# Side-chain swaps in a minibinder against a BACON domain-containing protein

The target was a BACON domain-containing protein from Alistipes.

Target sequence: MPLAACDDNNPETTDSAVVYTAEGSVNAGDVEKSITLYTTCDWTAAGDEWIMVEPAGGSRGIFAVRLSFGANGTGSPRTGTVTFTAGSCKETYTFTQKAE

Starting binder sequence: SNEALAILISIFQIIEKGAEEGKYDIDMEKFDKKSKNEQREVIRKLYNIAEALASGRGSIGSPAFKELVNILINDFGMSKKEAKELAKIIFNQ

Computed backbone of the complex, before any changes:
């Protein structure tokens, strides 16, 4: 069974991951950003290969999660994706890193 | 700001610890069952309160203090008396 996205319309599960930080862009020379995560249960995180995520997991609560990605030397804007899994809930955070 | 984020994390830790220890009648399920957008709005409000505390603008009786009390009542199911007590602890940390 594919994992379902978090269900805002069905309160039967409390499994939840919420990213407080707005999506948006960072400059080509930026090498990291922090996002704020709230989870109701144990969670894990995985980002694209060029994104290191720390911490990559934890218990329920609120966390400052650091995304490290280095400068964008590819010549084009690139989109980074980090997926948080909290029980049956998957939440995706995306950002764009500008080109030089 | 980094200071405001640290204070926000501390506010949540104080709320969660109070619920775990049974010291306050805190309904964490009321917050957890909210939609993602509702949770984001509560967290945004708590962040604004954390910014007031970080800048030294927060005192008991201030708008930020009153808003924290209301959040504890409305979003965490606390009685008015206990919400005021917990908010004082948060503001004096």
């Amino acid at each position: 069974m594919p994992l379902a996205a978090c269900d805002d319309n069905n309160p039967e599960t409390t499994d939840s991951a919420v990213v407080y930080t707005a999506e948006g862009s960072v400059n080509a020379g930026d090498v990291e950003k922090s996002i704020t995560l709230y989870t109701t249960c144990d969670w894990t995180a995985a980002g694209d290969e060029w994104i290191m995520v720390e911490p990559a997991g934890g218990s329920r609560g609120i966390f400052a999660v650091r995304l490290s990605f280095g400068a964008n030397g590819t010549g084009s804007p690139r989109t980074g994706t980090v997926t948080f899994t909290a029980g049956s809930c998957k939440e995706t955070y995306t950002f764009t890193q500008k080109a030089e | 700001s980094n200071e405001a984020l640290a204070i926000l994390i501390s506010i949540f830790q104080i709320i969660e610890k109070g619920a775990e220890e049974g010291k306050y009648d805190i309904d964490m399920e009321k917050f957890d069952k909210k939609s993602k957008n509702e949770q984001r709005e509560v967290i945004r409000k708590l962040y604004n309160i954390a910014e007031a505390l970080a800048s030294g603008r927060g005192s008991i009786g201030s708008p930020a203090f009153k808003e924290l009390v209301n959040i504890l009542i409305n979003d965490f199911g606390m009685s008015k008396k206990e919400a005021k007590e917990l908010a004082k602890i948060i503001f004096n940390q």

All structures and binding outcomes here were predictions, with no experimental measurements behind them.

## K36R+E51Q

Once K36R+E51Q was made, the binder was predicted to grip the target about as tightly as the starting design, which remained the template, the best design so far. Binder R36 kept lysine's salt bridge to target E91 and backbone hydrogen bond to target D8. Binder position 51 made no lasting contact as either residue.

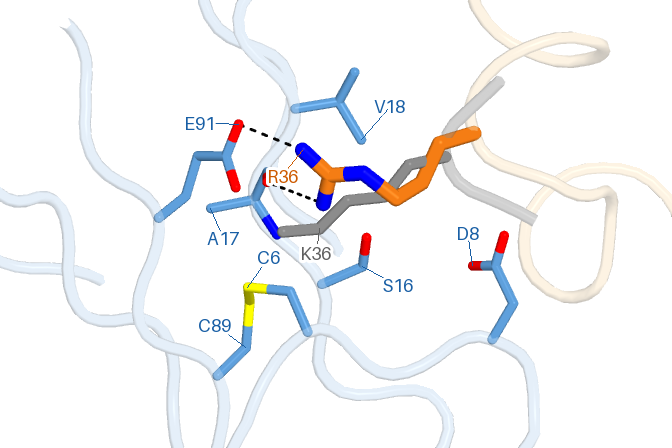
K36R, with the old side chain in gray, the new in orange, and target residues including C6, D8, V18 and E91 in blue. Only one of the repeated predictions is pictured each time, with dashes for its possible hydrogen bonds; the description keeps to bonds found in a majority of the models.

## I9V+K36L

The I9V+K36L change seemed to hurt predicted binding. The mutant could not be placed reliably on the target, leaving its contacts unknown. Valine shortened a side chain that had rested against target I62, and leucine removed the charge paired with target E91, so either swap could have been responsible.

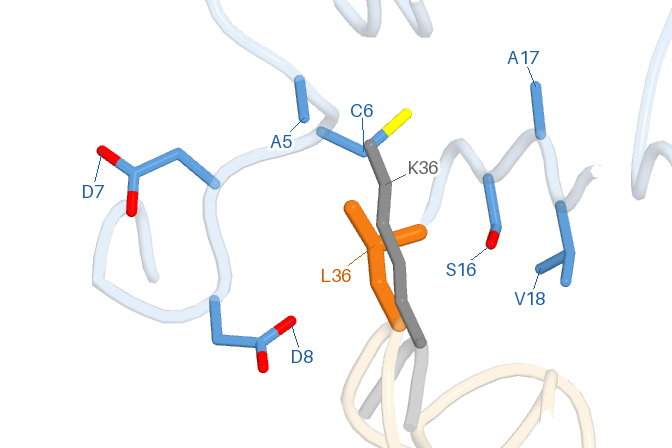
K36L beside target C6, D8, S16 and V18.

## L5Q+L8Q

L5Q+L8Q was flagged as a probably tighter binder in the prediction and became the template. The leucines, on the binder's first helix, had lain against target T36 and I62. Binder Q5 now hydrogen-bonded to target S34, T36 and the I35 backbone, while binder Q8 also bonded to target T36. This hydroxyl-bearing strand plausibly suited amides better than hydrocarbons, although neither swap was tested alone.

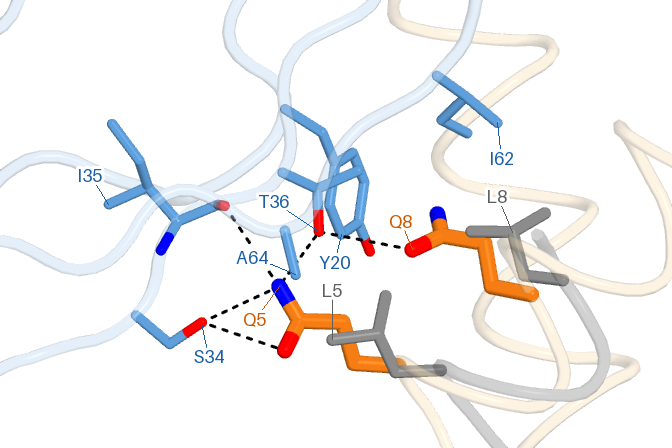
L5Q+L8Q with target S34, I35, T36, I62 and A64.

## Q39Y

With Q39Y in place, the modelled grip was about as tight as the template's, and the swap was not kept. On the binder's third helix, a hydrogen bond to target S16 gave way to packing against target S16, V18, Y38 and T40. The broader contact may have offset the lost bond.

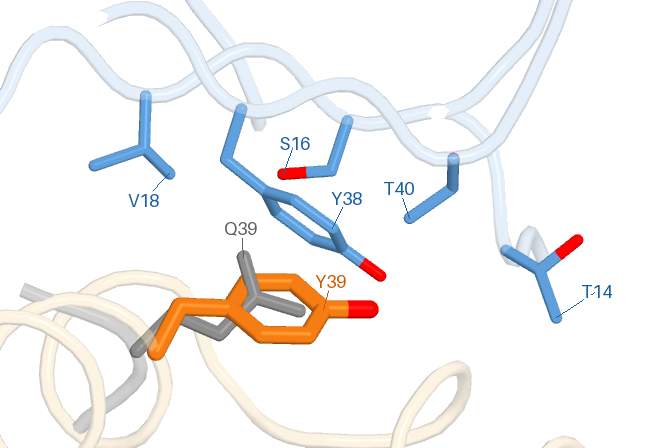
Q39Y among target S16, V18, Y38 and T40.

## I9F

The I9F swap appeared to weaken computed binding. Binder I9 had nestled against target I62, F63 and A64, whereas the mutant had no dependable bound arrangement. A rigid ring may have been too bulky for that stretch of strand.

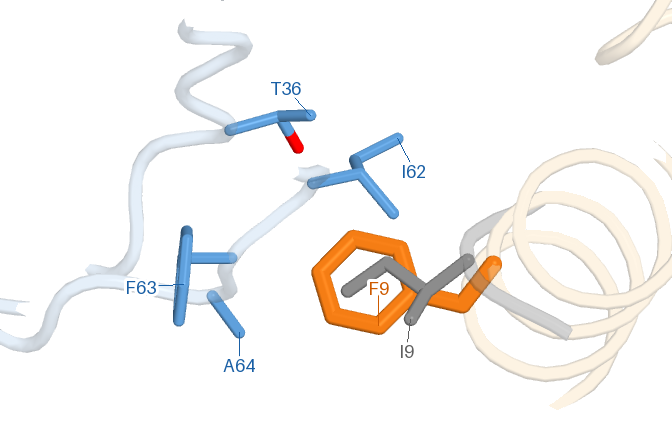
I9F near target T36, I62, F63 and A64.

## Q5T+Y47F

The prediction marked Q5T+Y47F as probably looser than the template. Binder T5 only grazed target T36 and A64, apparently too short to make glutamine's hydrogen bonds. Binder F47, lacking tyrosine's hydroxyl, no longer stayed against target Y20. The cost could not be divided between the swaps.

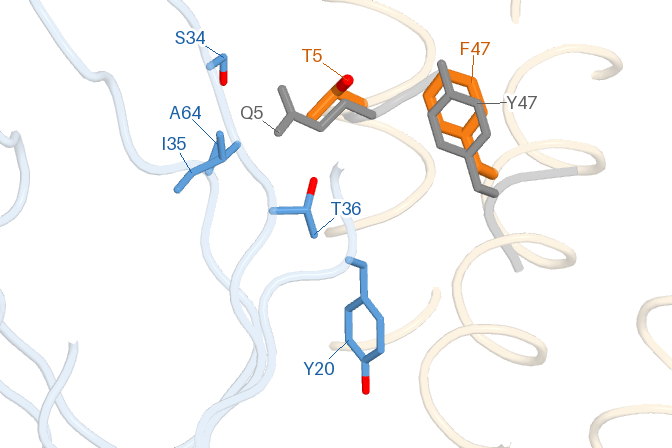
Q5T+Y47F with target Y20, S34, T36 and A64.

## F12V+R44Q

After F12V+R44Q, the binder was expected to hold about as firmly as the template, which stayed unchanged. Binder V12 still reached target Y38 and I62, and binder Q44 kept arginine's contact with target Y20 while adding a hydrogen bond to it. Neither the ring nor the charge looked essential in this pairing.

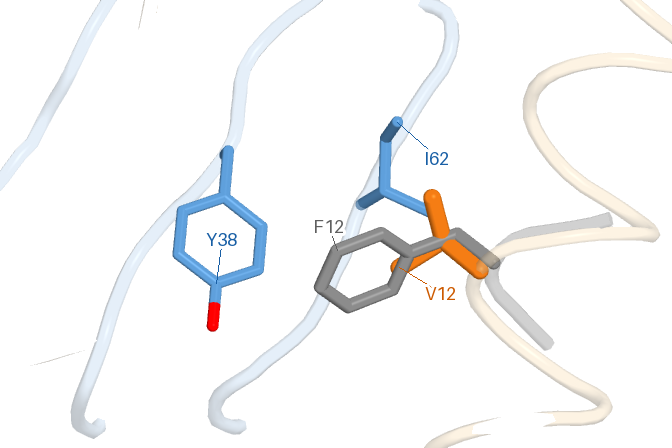
F12V beside target Y38 and I62.

## Q5Y

Q5Y seemed to harm modelled binding. The hydrogen bonds from binder Q5 to target S34, I35 and T36 vanished, and tyrosine merely brushed target T21 and T36. This single swap suggested that the site needed the reach and bonding geometry of glutamine's amide.

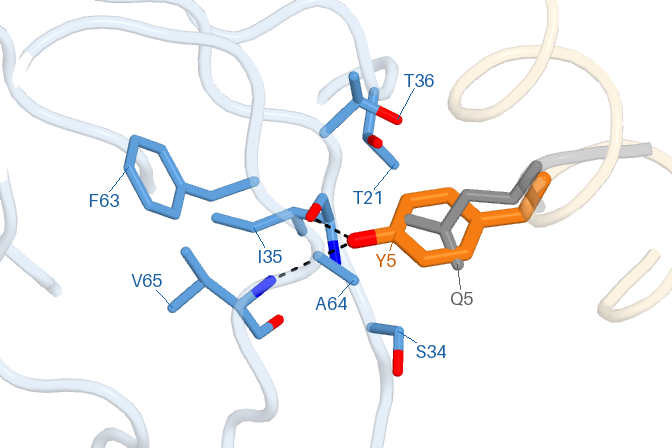
Q5Y near target T21, S34, I35 and T36.

## E16M

E16M registered as probably far tighter in the prediction and became the template. Binder E16 had formed a salt bridge with target R60; methionine instead lay against target Y38 and G61. Binder E20 took up the pairing with R60, while binder D32 lost its own bridge to it and leaned against target Y38. A flexible, nonpolar side chain probably covered the aromatic ring and nearby glycine better than a carboxylate, which is costly to strip of water.

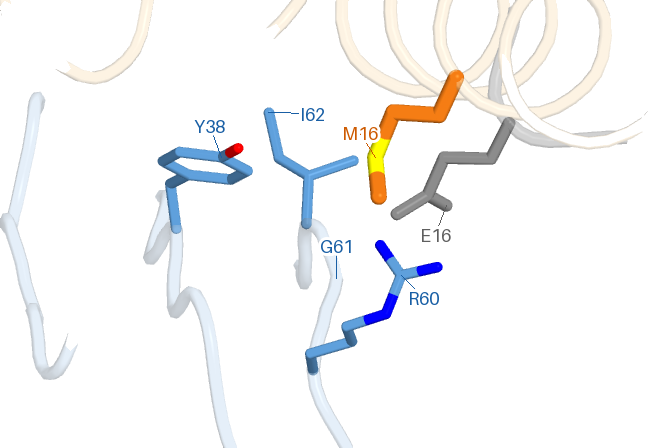
E16M with target Y38, R60, G61 and I62.

## S10P

Once S10P was introduced, the predicted grip was looser than the template's. Neither residue at binder position 10 engaged the target consistently, but neighbouring I9 lost contact with target A64. Proline cannot donate a backbone hydrogen bond and may have distorted the first helix.

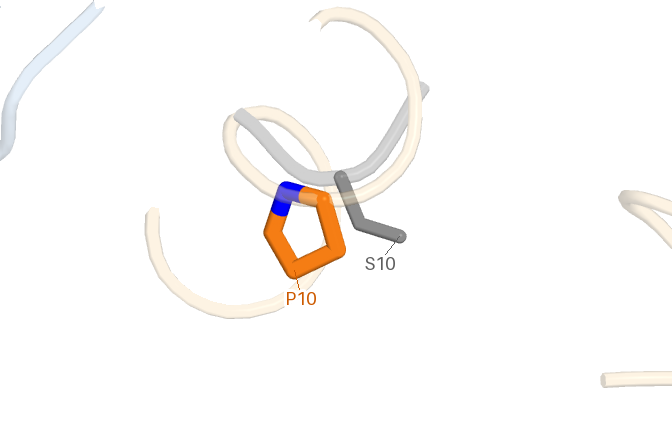
S10P on the binder, with no target residue near enough to be shown.

## K36R+I43L

The K36R+I43L change seemed to help predicted binding, and both swaps entered the template. Binder R36 retained lysine's salt bridge to target E91 and added one to target D8, along with a backbone hydrogen bond. Binder L43 met target Y20 as isoleucine had. Elsewhere, binder Q8 regained a hydrogen bond to target T36, and binder E20 lost its bridge to target R60.

Arginine's broad charged group plausibly suited the paired acids. Yet K36R had brought no gain alongside E51Q, so I43L or the intervening swaps may also have mattered.

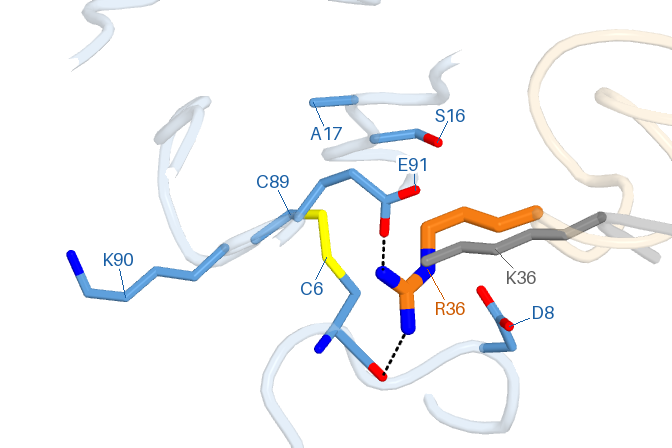
K36R among target C6, D8, C89 and E91.

## S35D

S35D came out as probably indistinguishable from the template in computed binding and was not retained. This binder loop position touched target D8 as either residue. Adding an acid beside an acid carried no evident net cost, although binder R36 lost its hydrogen bond to the target C6 backbone.

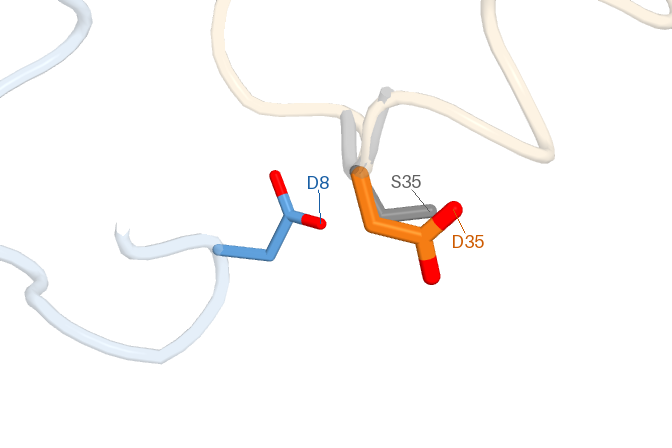
S35D next to target D8.

## F31M+R40V

With F31M+R40V made, the binder was modelled to hold about as tightly as before, so the template stood. M31, on the binder's second helix, preserved the contact with target Y38. Binder V40 still touched target V18 but gave up arginine's bonds to target E91 and the V19 backbone. New packing of binder Q39 and L43 against target Y38 may have compensated.

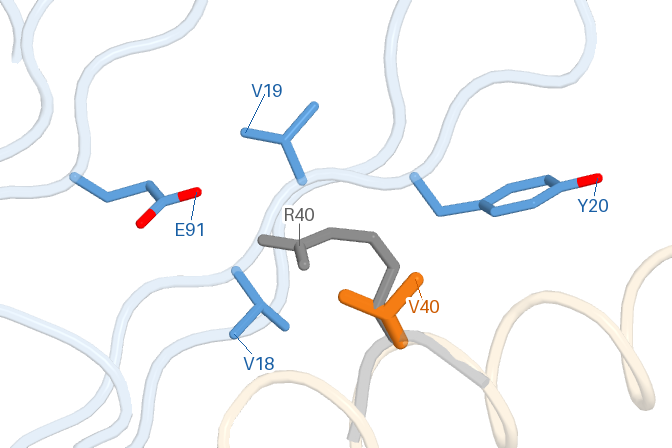
R40V with target V18, V19, Y20 and E91.

## F12Y+R40V

The F12Y+R40V pair appeared to impair predicted binding. Binder Y12 kept target Y38 and I62 and also reached G61, while binder V40 lost arginine's polar bonds and shifted from target V18 to Y20. Binder Q8 left target T36 for Y20, and binder Q13 lost target I62. Because R40V had been tolerated with F31M, the added hydroxyl was a plausible cause, but F12Y was never tested alone.

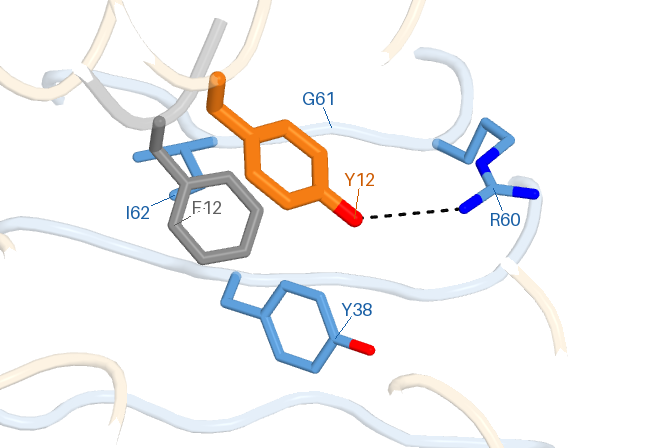
F12Y beside target Y38, R60, G61 and I62.

## F12M

The prediction flagged F12M as probably level with the template, and it was not adopted. Binder M12 covered target Y38 and I62 as phenylalanine had, suggesting that nonpolar contact mattered more here than aromaticity.

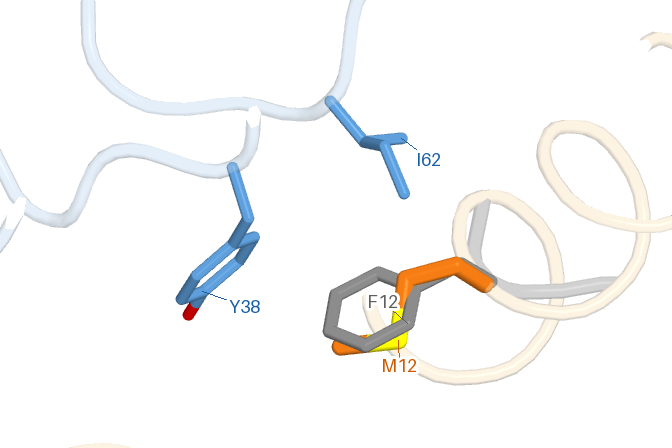
F12M with target Y38 and I62.

## Q39K

After Q39K, the expected grip was about as tight as the template's, and glutamine stayed. Binder K39 reproduced both the hydrogen bond to target S16 and the contact with target V18, and its charge found no salt-bridge partner.

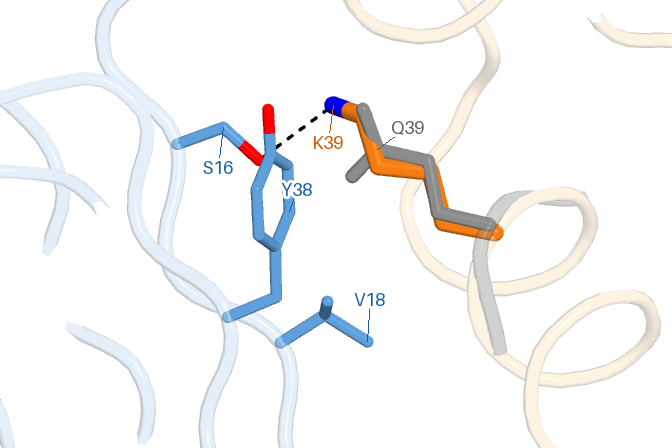
Q39K near target S16, V18 and Y38.

## L5Q+L8Q+E16M+K36R+I43L

The best design overall carried L5Q+L8Q+E16M+K36R+I43L. It was predicted to bind far better than the starting design, with a confidently modelled interface.

Final binder sequence: SNEAQAIQISIFQIIMKGAEEGKYDIDMEKFDKKSRNEQREVLRKLYNIAEALASGRGSIGSPAFKELVNILINDFGMSKKEAKELAKIIFNQ

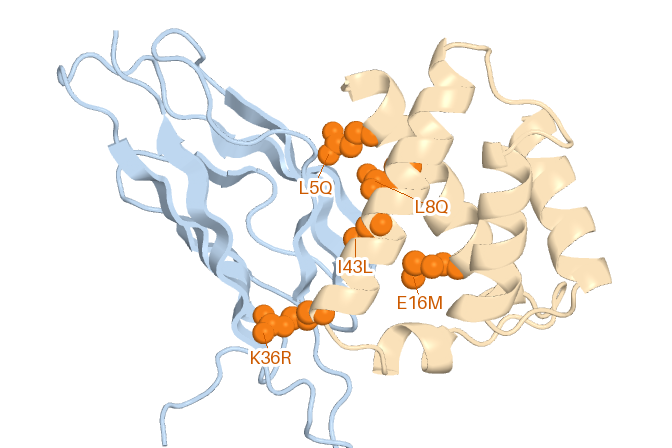
The whole final complex, with the target in pale blue, the binder in pale orange and the side chains that differ from the start as orange spheres.

## What the target asked of a binder

On the binder's first helix, the predictions favored a polar patch followed by a nonpolar one. Glutamines at positions 5 and 8 bonded to the target strand around T36, while binder I9, F12 and M16 covered the target surface formed by Y38 and R60 through A64. Methionine at 16 gave the largest predicted gain, and at 12 it served as well as phenylalanine.

On the third helix, the predictions favored arginine at 36, facing target D8 and E91, together with leucine at 43. Binder L43, R44 and Y47 gathered around target Y20. Binder positions 35 and 39 tolerated the swaps tried, as did 31, 40 and 44 in particular pairings.

The predictions argued against tyrosine at binder position 5, phenylalanine at 9 and proline at 10. They also disfavored I9V+K36L, Q5T+Y47F and F12Y+R40V, though those warnings applied to each pair as a whole.